The target is a NUDIX domain-containing protein from Alphaproteobacteria, possibly just one domain of it: MSERAMFKGVINLIIKQDDRVLLFFRNDGFFNYDGGWWVLPAGHIEQGETARDAAIREAKEELDIDIAPDDIKCVHVISNLASRTESFDFFFEVSKYTGTIRNCEGDKCADMQYFTLDEVAKLKNVVSTTRISLAGLARGEIYSECKSYRSASKEQK

The starting design is a 79-residue minibinder: MPKYYIEIENEDGILVTVEFVSSLKEAIKKGKKILKELKEKGYYDEDDEDYDDEYYDPETDVTSFGKYAPVVRVVKLIE

Co-folded model of the target and the binder:
Amino acid sequence: MSERAMFKGVINLIIKQDDRVLLFFRNDGFFNYDGGWWVLPAGHIEQGETARDAAIREAKEELDIDIAPDDIKCVHVISNLASRTESFDFFFEVSKYTGTIRNCEGDKCADMQYFTLDEVAKLKNVVSTTRISLAGLARGEIYSECKSYRSASKEQK
Amino acid sequence: MPKYYIEIENEDGILVTVEFVSSLKEAIKKGKKILKELKEKGYYDEDDEDYDDEYYDPETDVTSFGKYAPVVRVVKLIE
Repeated sequence: MSERAMFKGVINLIIKQDDRVLLFFRNDGFFNYDGGWWVLPAGHIEQGETARDAAIREAKEELDIDIAPDDIKCVHVISNLASRTESFDFFFEVSKYTGTIRNCEGDKCADMQYFTLDEVAKLKNVVSTTRISLAGLARGEIYSECKSYRSASKEQK
Repeated sequence: MPKYYIEIENEDGILVTVEFVSSLKEAIKKGKKILKELKEKGYYDEDDEDYDDEYYDPETDVTSFGKYAPVVRVVKLIE
């Protein structure tokens, strides 16, 4: 009997100001050769949560904003085989919130800035799932895939 | 118009798009420069002979620098 695949759930928040999307500049972890990398605010889905529940919770934890369930909508999904634990990455667009956005992750996130989609397309040091999702949205796509080229390296361990 | 991008994969499989580049020659040059910078920052074991390797995979048309994370790759931008 074959074993069923197990995936983690990841949510990402797309929060706009006019025509610009909020990105975090993270500088935690080993990949800090150029000061850090740009990424959408993101977090894991926890036991007992829907993806929307997790997105609302993460918005409060990371940004100190409150979002009603009707004011947030999943607009893109990535089947992500690149992460060590493979995942489905959900991208939620926030249409309305209360509160004032703050960086509540100061020990992991050095900066926050808003970018147009054109600016993101040209931006250096962007997490690939952030780049792929925002480019897909600009093209009207609702689904993308992210693969690693690890097969080229499996000859060596 | 850029035709390639440079990508780095870390130990957790997080992929970062570093830069878009218009020619393969420039992308390879940049990829080698990034590998050198990663070595200088101590991301590789000095005794690991494989971290200097440049490897081209004809099935994917991807050039890789380093065989173990962090791996730098030159990837063709899909038109």

The binder's second strand pairs with the target's backbone around Asn125 to Ser128. Nearby, the target offers an aromatic loop (Phe30, Phe31, Tyr33), a loop bearing Arg84, and a tail that includes Tyr149. All structures and binding changes here are computed predictions, not experimental observations. Each trial modifies the best design so far, called the template.

## Trial 1

Would you expect E11L, D53E and D57H to loosen the binder's hold on the target?

Prediction: No, they tighten it, and this variant becomes the template.

Loop residue Leu11 keeps glutamate's backbone hydrogen bond to target Arg84 and adds a greasy contact with target Phe30. Glu53, in another loop, forms a new salt bridge with target Lys154. On strand 3, His57 rests against target Tyr149 and Ala152, where aspartate only grazed Ala152. Any of these could help, and the whole pose also shifts.

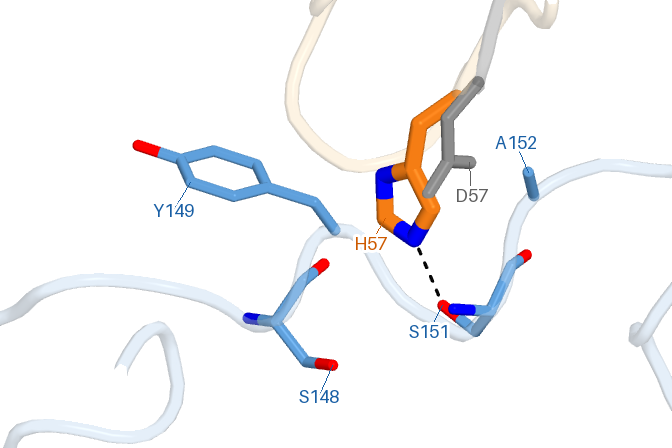
D57H near target Tyr149 and Ala152, with the old binder laid onto the new pose; close-ups show old side chains gray, new ones orange and target residues blue. Only one of the repeated predictions is pictured each time, with dashes for its possible hydrogen bonds; the description keeps to bonds found in a majority of the models.

## Trial 2

How would binding shift if the binder took on N10S and E79D?

Prediction: It would probably not shift much, so the template stays.

On strand 1, serine meets target Phe31 just as asparagine does. At the binder's last position, either acid only brushes target Arg139. Both substitutions largely preserve the chemistry.

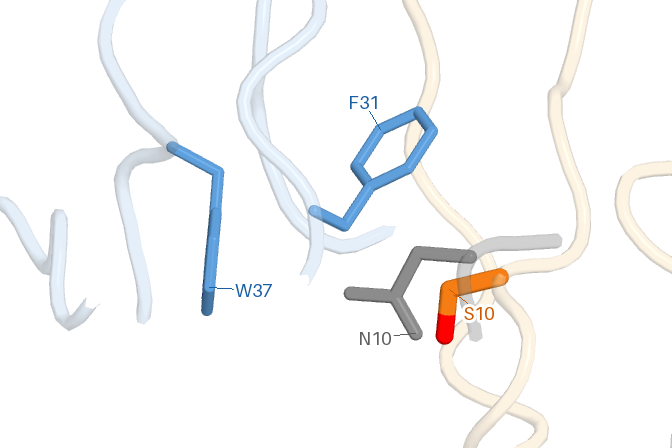
N10S beside target Phe31 and Trp37.

## Trial 3

What is the net effect of E7F, E19F and K41Y?

Prediction: A large loss in binding.

The variant cannot be placed reliably on the target. In the template, Glu7 on strand 1 hydrogen-bonds to target Ser128 and Tyr149, Glu19 on strand 2 pairs with target Lys124, and helix residue Lys41 bonds to the backbone of target Tyr33. Phenylalanine cannot replace either acid's polar interactions, which may explain the loss.

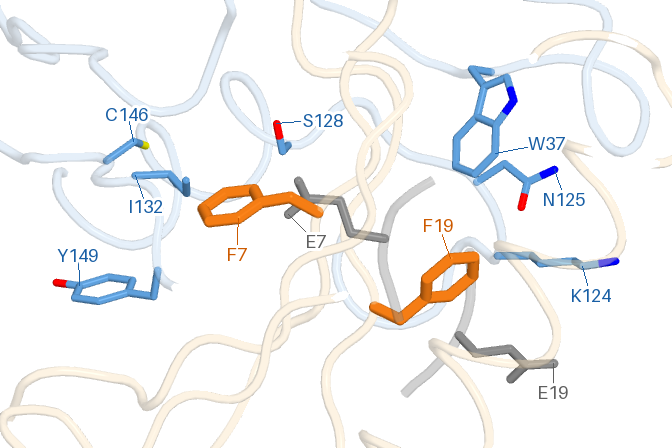
E7F and E19F, with target Lys124, Ser128 and Tyr149.

## Trial 4

Do Y43W and V75I damage the interface?

Prediction: Yes, binding likely suffers badly.

Loop residue Tyr43 lies against target Phe31, whereas tryptophan meets Phe30. On strand 5, Ile75 makes fuller contact with target Tyr149 than valine does. But the pose shifts, and binder Ile8 and Asn10 also leave Phe31. The added bulk may unseat the binder from that ring.

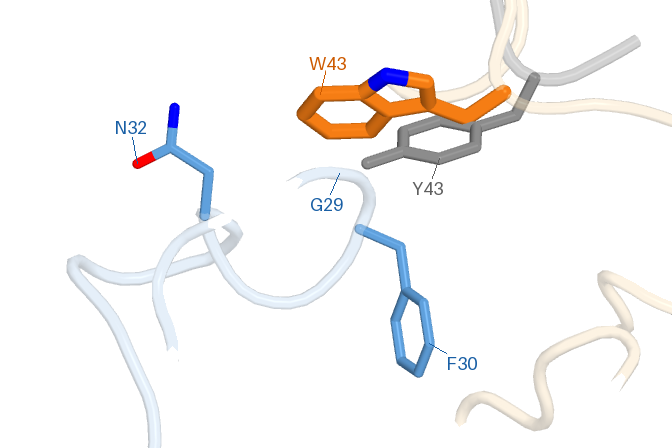
Y43W near target Phe30 and Asn32, with the old binder laid onto the new pose.

## Trial 5

Would L15P and I78K help or hurt the interaction?

Prediction: Help, making this the new template.

On strand 2, Pro15 keeps leucine's contact with target Ala82 and its backbone bond to Ser128, and also touches Ser83. Binder Gly13 gains a backbone bond with target Arg84, so proline's rigid ring may shape this stretch favorably. Near the binder's end, Ile78 only skims target Arg139. Lys78 sits near that like charge but gains a salt bridge to target Glu141. Either substitution could be responsible.

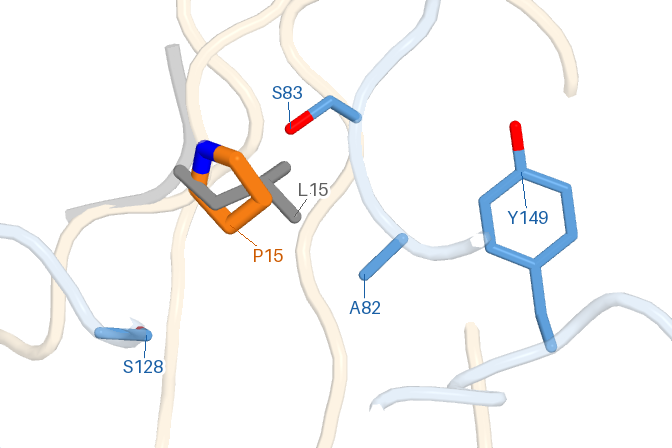
L15P with target Ala82, Ser83 and Ser128.

## Trial 6

How does a variant with E19S and V71A fare against the template?

Prediction: It binds less well.

Serine is short and neutral, and gives up Glu19's packing and salt bridge with target Lys124. Position 71, on strand 5, has no lasting target contact with either side chain, so the missing charge pair is the likelier cause.

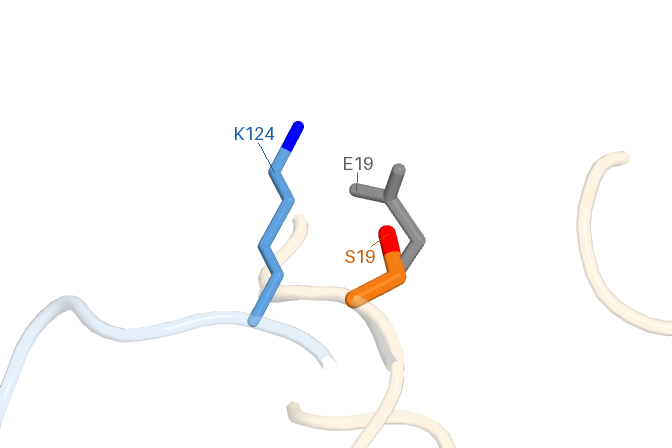
E19S beside target Lys124.

## Trial 7

Would you expect S64N and R73Y to loosen the hold?

Prediction: Yes, considerably.

On strand 5, Arg73 hydrogen-bonds to target Ser148 and the backbone of Ala82. Tyrosine trades those bonds for packing against target Tyr149, probably a poor exchange. On strand 4, Asn64 adds only a glancing touch of Tyr149 where serine had no steady contact.

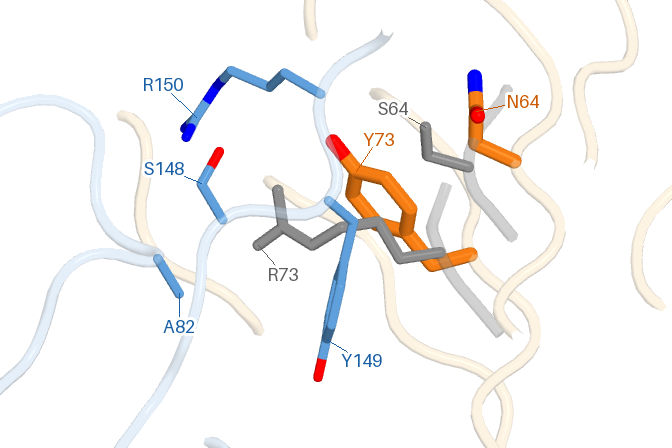
R73Y and S64N near target Ala82, Ser148 and Tyr149.

## Trial 8

How would binding shift with Y5R and P15L?

Prediction: It would likely weaken sharply.

No dependable binding pose emerges. In the template, Tyr5 on strand 1 leans on target Arg131, so an arginine here could bring two positive charges together. Leu15 also undoes the proline that fits against target Ala82 and Ser83.

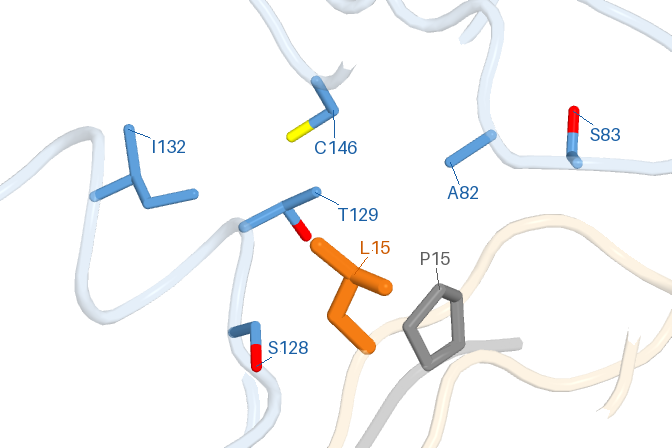
P15L with target Ala82, Ser83 and Ser128.

## Trial 9

What is the net effect of V18I, F20Y and K78Q?

Prediction: A net loss in binding.

On strand 2, Ile18 keeps valine's contact with target Tyr33. Tyr20 keeps phenylalanine's packing on target Lys122 and Arg131, and adds hydrogen bonds to the backbone of Ala121 and Leu123. However, neutral Gln78 loses the salt bridge to target Glu141, and binder Glu19 parts from target Lys124. Those lost charge pairs may outweigh the new bonds.

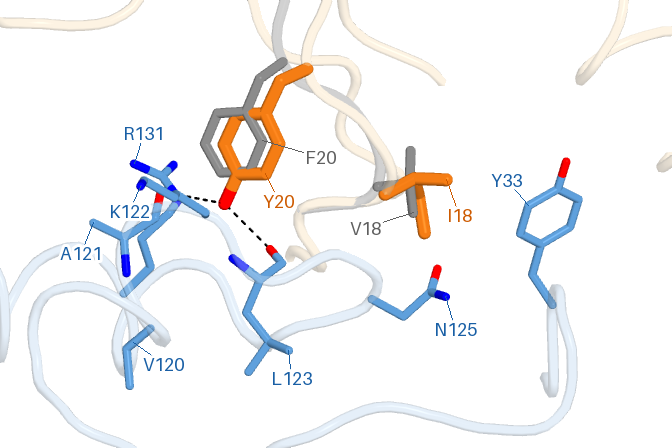
F20Y and V18I, with target Tyr33, Ala121, Leu123 and Arg131.

## Trial 10

Do D12L and L35A damage the interface?

Prediction: No, they likely benefit binding, and both join the template.

Loop residue Asp12 hardly reaches target Arg84, while leucine nestles against target Phe30 and Trp37. A nonpolar side chain suits those rings and is the plausible source of the gain. Helix position 35 makes no steady target contact before or after, though an indirect effect remains possible.

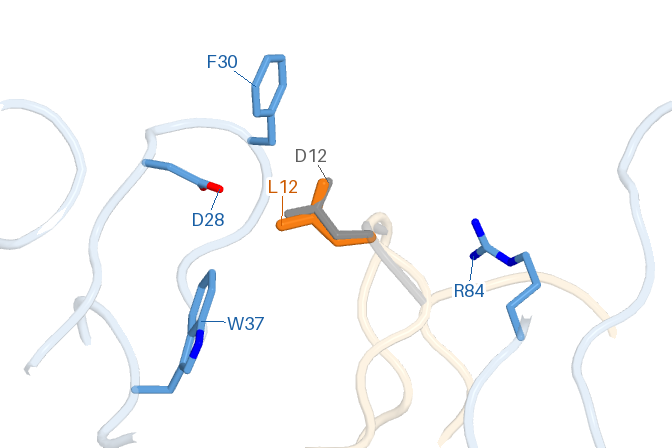
D12L with target Phe30, Trp37 and Arg84.

## Trial 11

Would H57V and A69S help or hurt?

Prediction: Hurt.

Valine still touches target Tyr149, as histidine does, and loop residue Ser69 turns a faint contact with target Arg84 into a hydrogen bond. These contacts do not explain the decline. Elsewhere, binder Leu38 and Pro70 lose touch with target Tyr33 and Phe31, respectively, which may matter more.

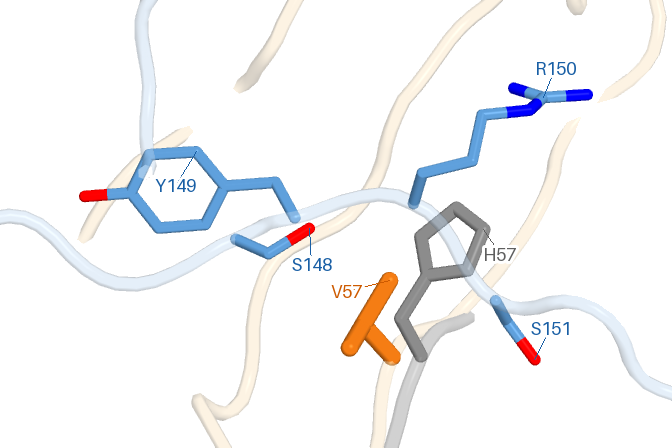
H57V beside target Tyr149.

## Trial 12

How does a variant with Y5N, V18T and I34V fare?

Prediction: Its binding is far weaker.

The model finds no convincing way to dock it. In the template, Val18 and helix residue Ile34 both press on target Tyr33, while Tyr5 covers target Arg131. Each replacement is smaller or more polar, so together they probably strip away useful packing.

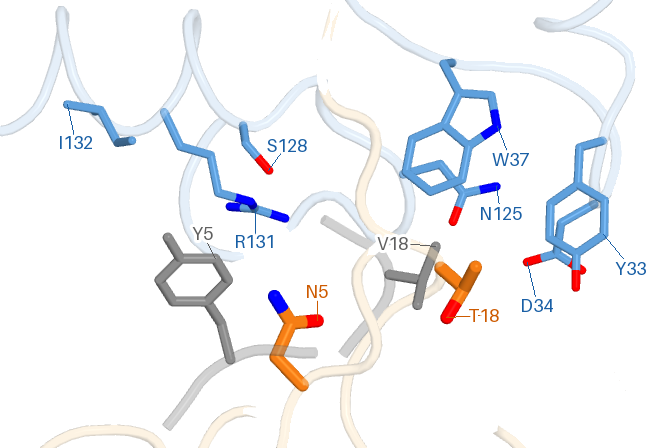
V18T and Y5N, with target Tyr33 and Arg131.

## Trial 13

Would you expect G13L, E49R and R73K to loosen the hold?

Prediction: Yes, greatly.

The variant's placement is uncertain. Gly13, on strand 2, bonds backbone to backbone with target Arg84, where leucine may not fit. Arg73 now bonds to the backbones of target Ala82 and Tyr149, a span that lysine's single amino group may struggle to bridge. Loop residue Glu49 has no steady target contact to lose.

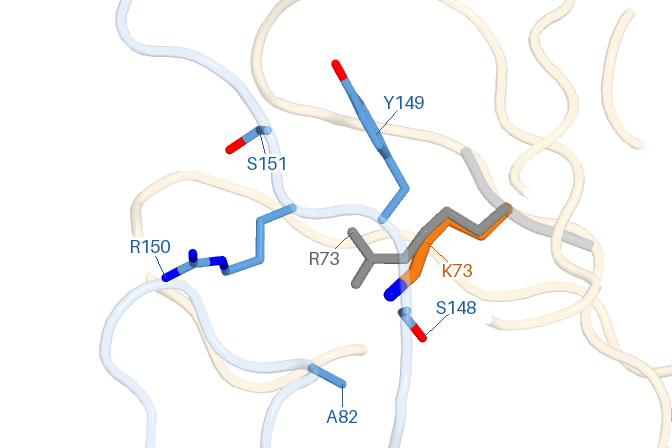
R73K near target Ala82 and Tyr149, with the variant laid onto the earlier design's pose.

## Trial 14

How would binding shift with E7Y, E9K and R73K?

Prediction: It would likely weaken drastically.

Again, no trustworthy pose appears. Template Glu7 hydrogen-bonds to target Ser128 and Ser148. Its strand neighbor Glu9 bonds to target Ser151 and forms a salt bridge with Arg84, which lysine would be expected to repel. With Arg73 replaced too, no single substitution can be blamed.

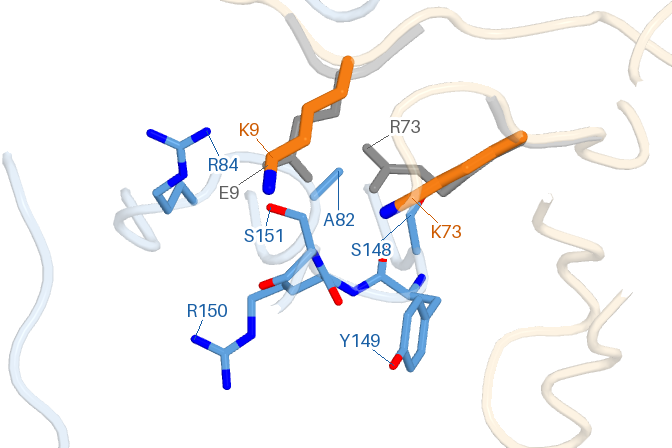
E9K and R73K near target Ala82, Arg84 and Ser151, with the variant laid onto the earlier design's pose.

## Trial 15

What is the net effect of E9I, K67R and A69V?

Prediction: A steep loss in binding.

The model cannot settle on a complex. Isoleucine has no way to keep Glu9's salt bridge to target Arg84. Loop residue Lys67 binds target Ala152 through its backbone, which arginine could in principle also do. Ala69 grazes target Arg84, Ser151 and Lys154, and valine might crowd them.

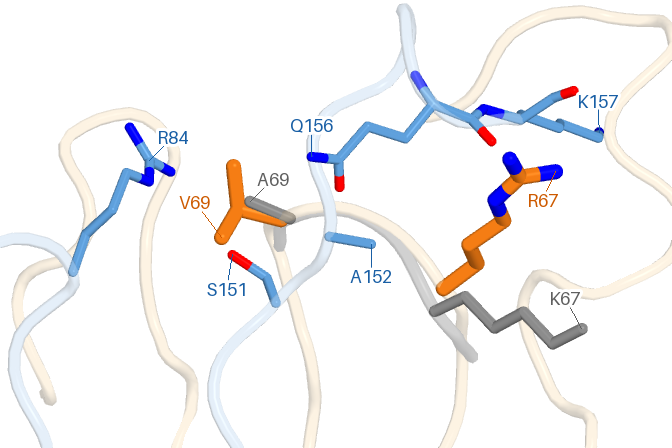
K67R and A69V near target Arg84 and Ala152, with the variant laid onto the earlier design's pose.

## Trial 16

Do G13A and E19D damage the interface?

Prediction: Yes, binding likely suffers severely.

These small changes leave no credible pose. Gly13 may need its flexibility or its lack of a side chain to pair with target Arg84. Aspartate keeps Glu19's charge but may fall short of target Lys124.

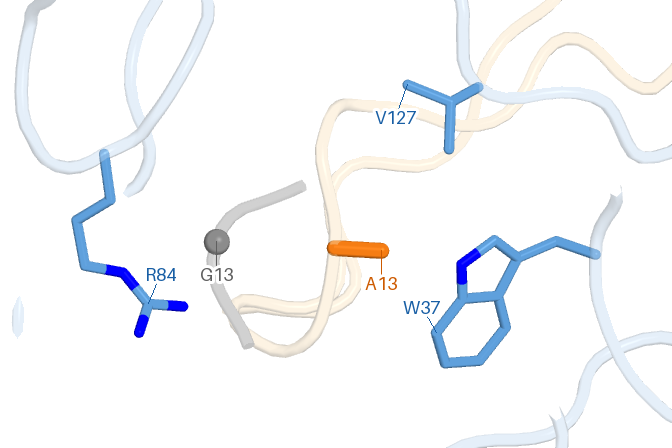
G13A near target Trp37, Arg84 and Val127, with the variant laid onto the earlier design's pose.

## Trial 17

Would L12D and P15L help or hurt?

Prediction: Hurt.

Asp12 swaps leucine's packing on target Phe30 and Trp37 for a hydrogen bond to the Phe30 backbone. Leu15 loses proline's contact with target Ser83, and binder Gly13 loses its bond to target Arg84. Since Leu15 still permits a pose here, Y5R probably contributed to the larger loss in trial 8.

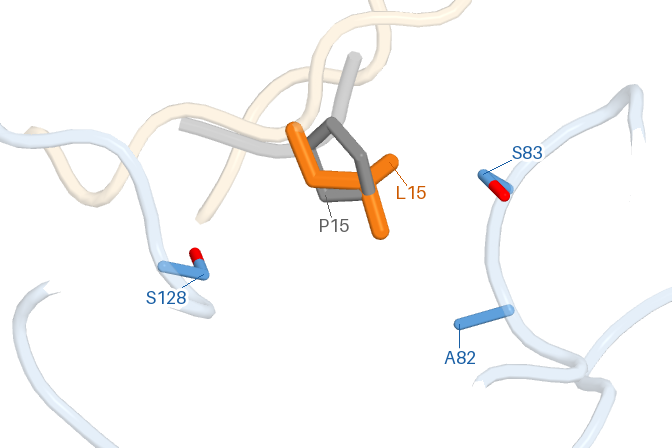
P15L beside target Ala82, Ser83 and Ser128.

## The final design

The best design comes from trial 10: MPKYYIEIENLLGIPVTVEFVSSLKEAIKKGKKIAKELKEKGYYDEDDEDYDEEYYHPETDVTSFGKYAPVVRVVKLKE

It carries E11L, D12L, L15P, L35A, D53E, D57H and I78K, and is predicted to bind far better than the start, with a confidently modelled interface.

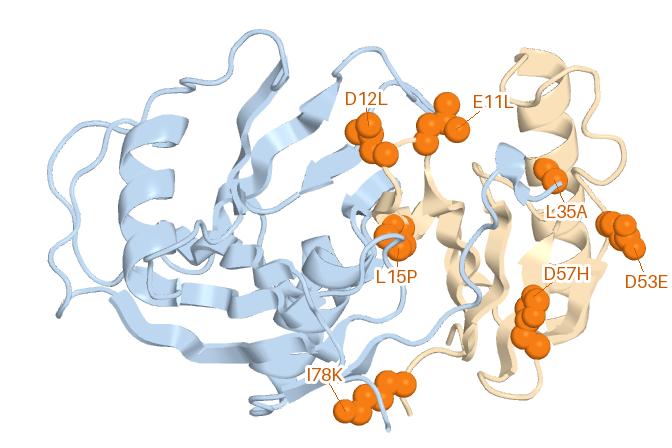
The final complex, with the target pale blue, the binder pale orange and side chains that differ from the start as orange spheres.

## What this target wants

The predictions favor a binder strand that pairs with the target's backbone: Gly13 with Arg84, Pro15 with Ser128, and Thr17 with Asn125 and Val126. They favor nonpolar cover for the target's rings, with binder Leu12 on Phe30 and Trp37, and Val18 and Ile34 on Tyr33. Binder Tyr43 lies on target Phe31, His57 on Tyr149, and Tyr5 and Phe20 on Arg131.

Long, charged side chains appear to suit the polar sites. Binder Glu9, Glu19 and Lys78 pair with target Arg84, Lys124 and Glu141, respectively, while binder Glu7 and Arg73 supply hydrogen bonds around target Ser148.

Most substitutions were tested together, so individual roles remain inferences. Still, the predictions argue against enlarging Gly13, replacing Tyr5 or Arg73, shortening or neutralizing the paired acids, and adding bulk that may displace the binder from target Phe31.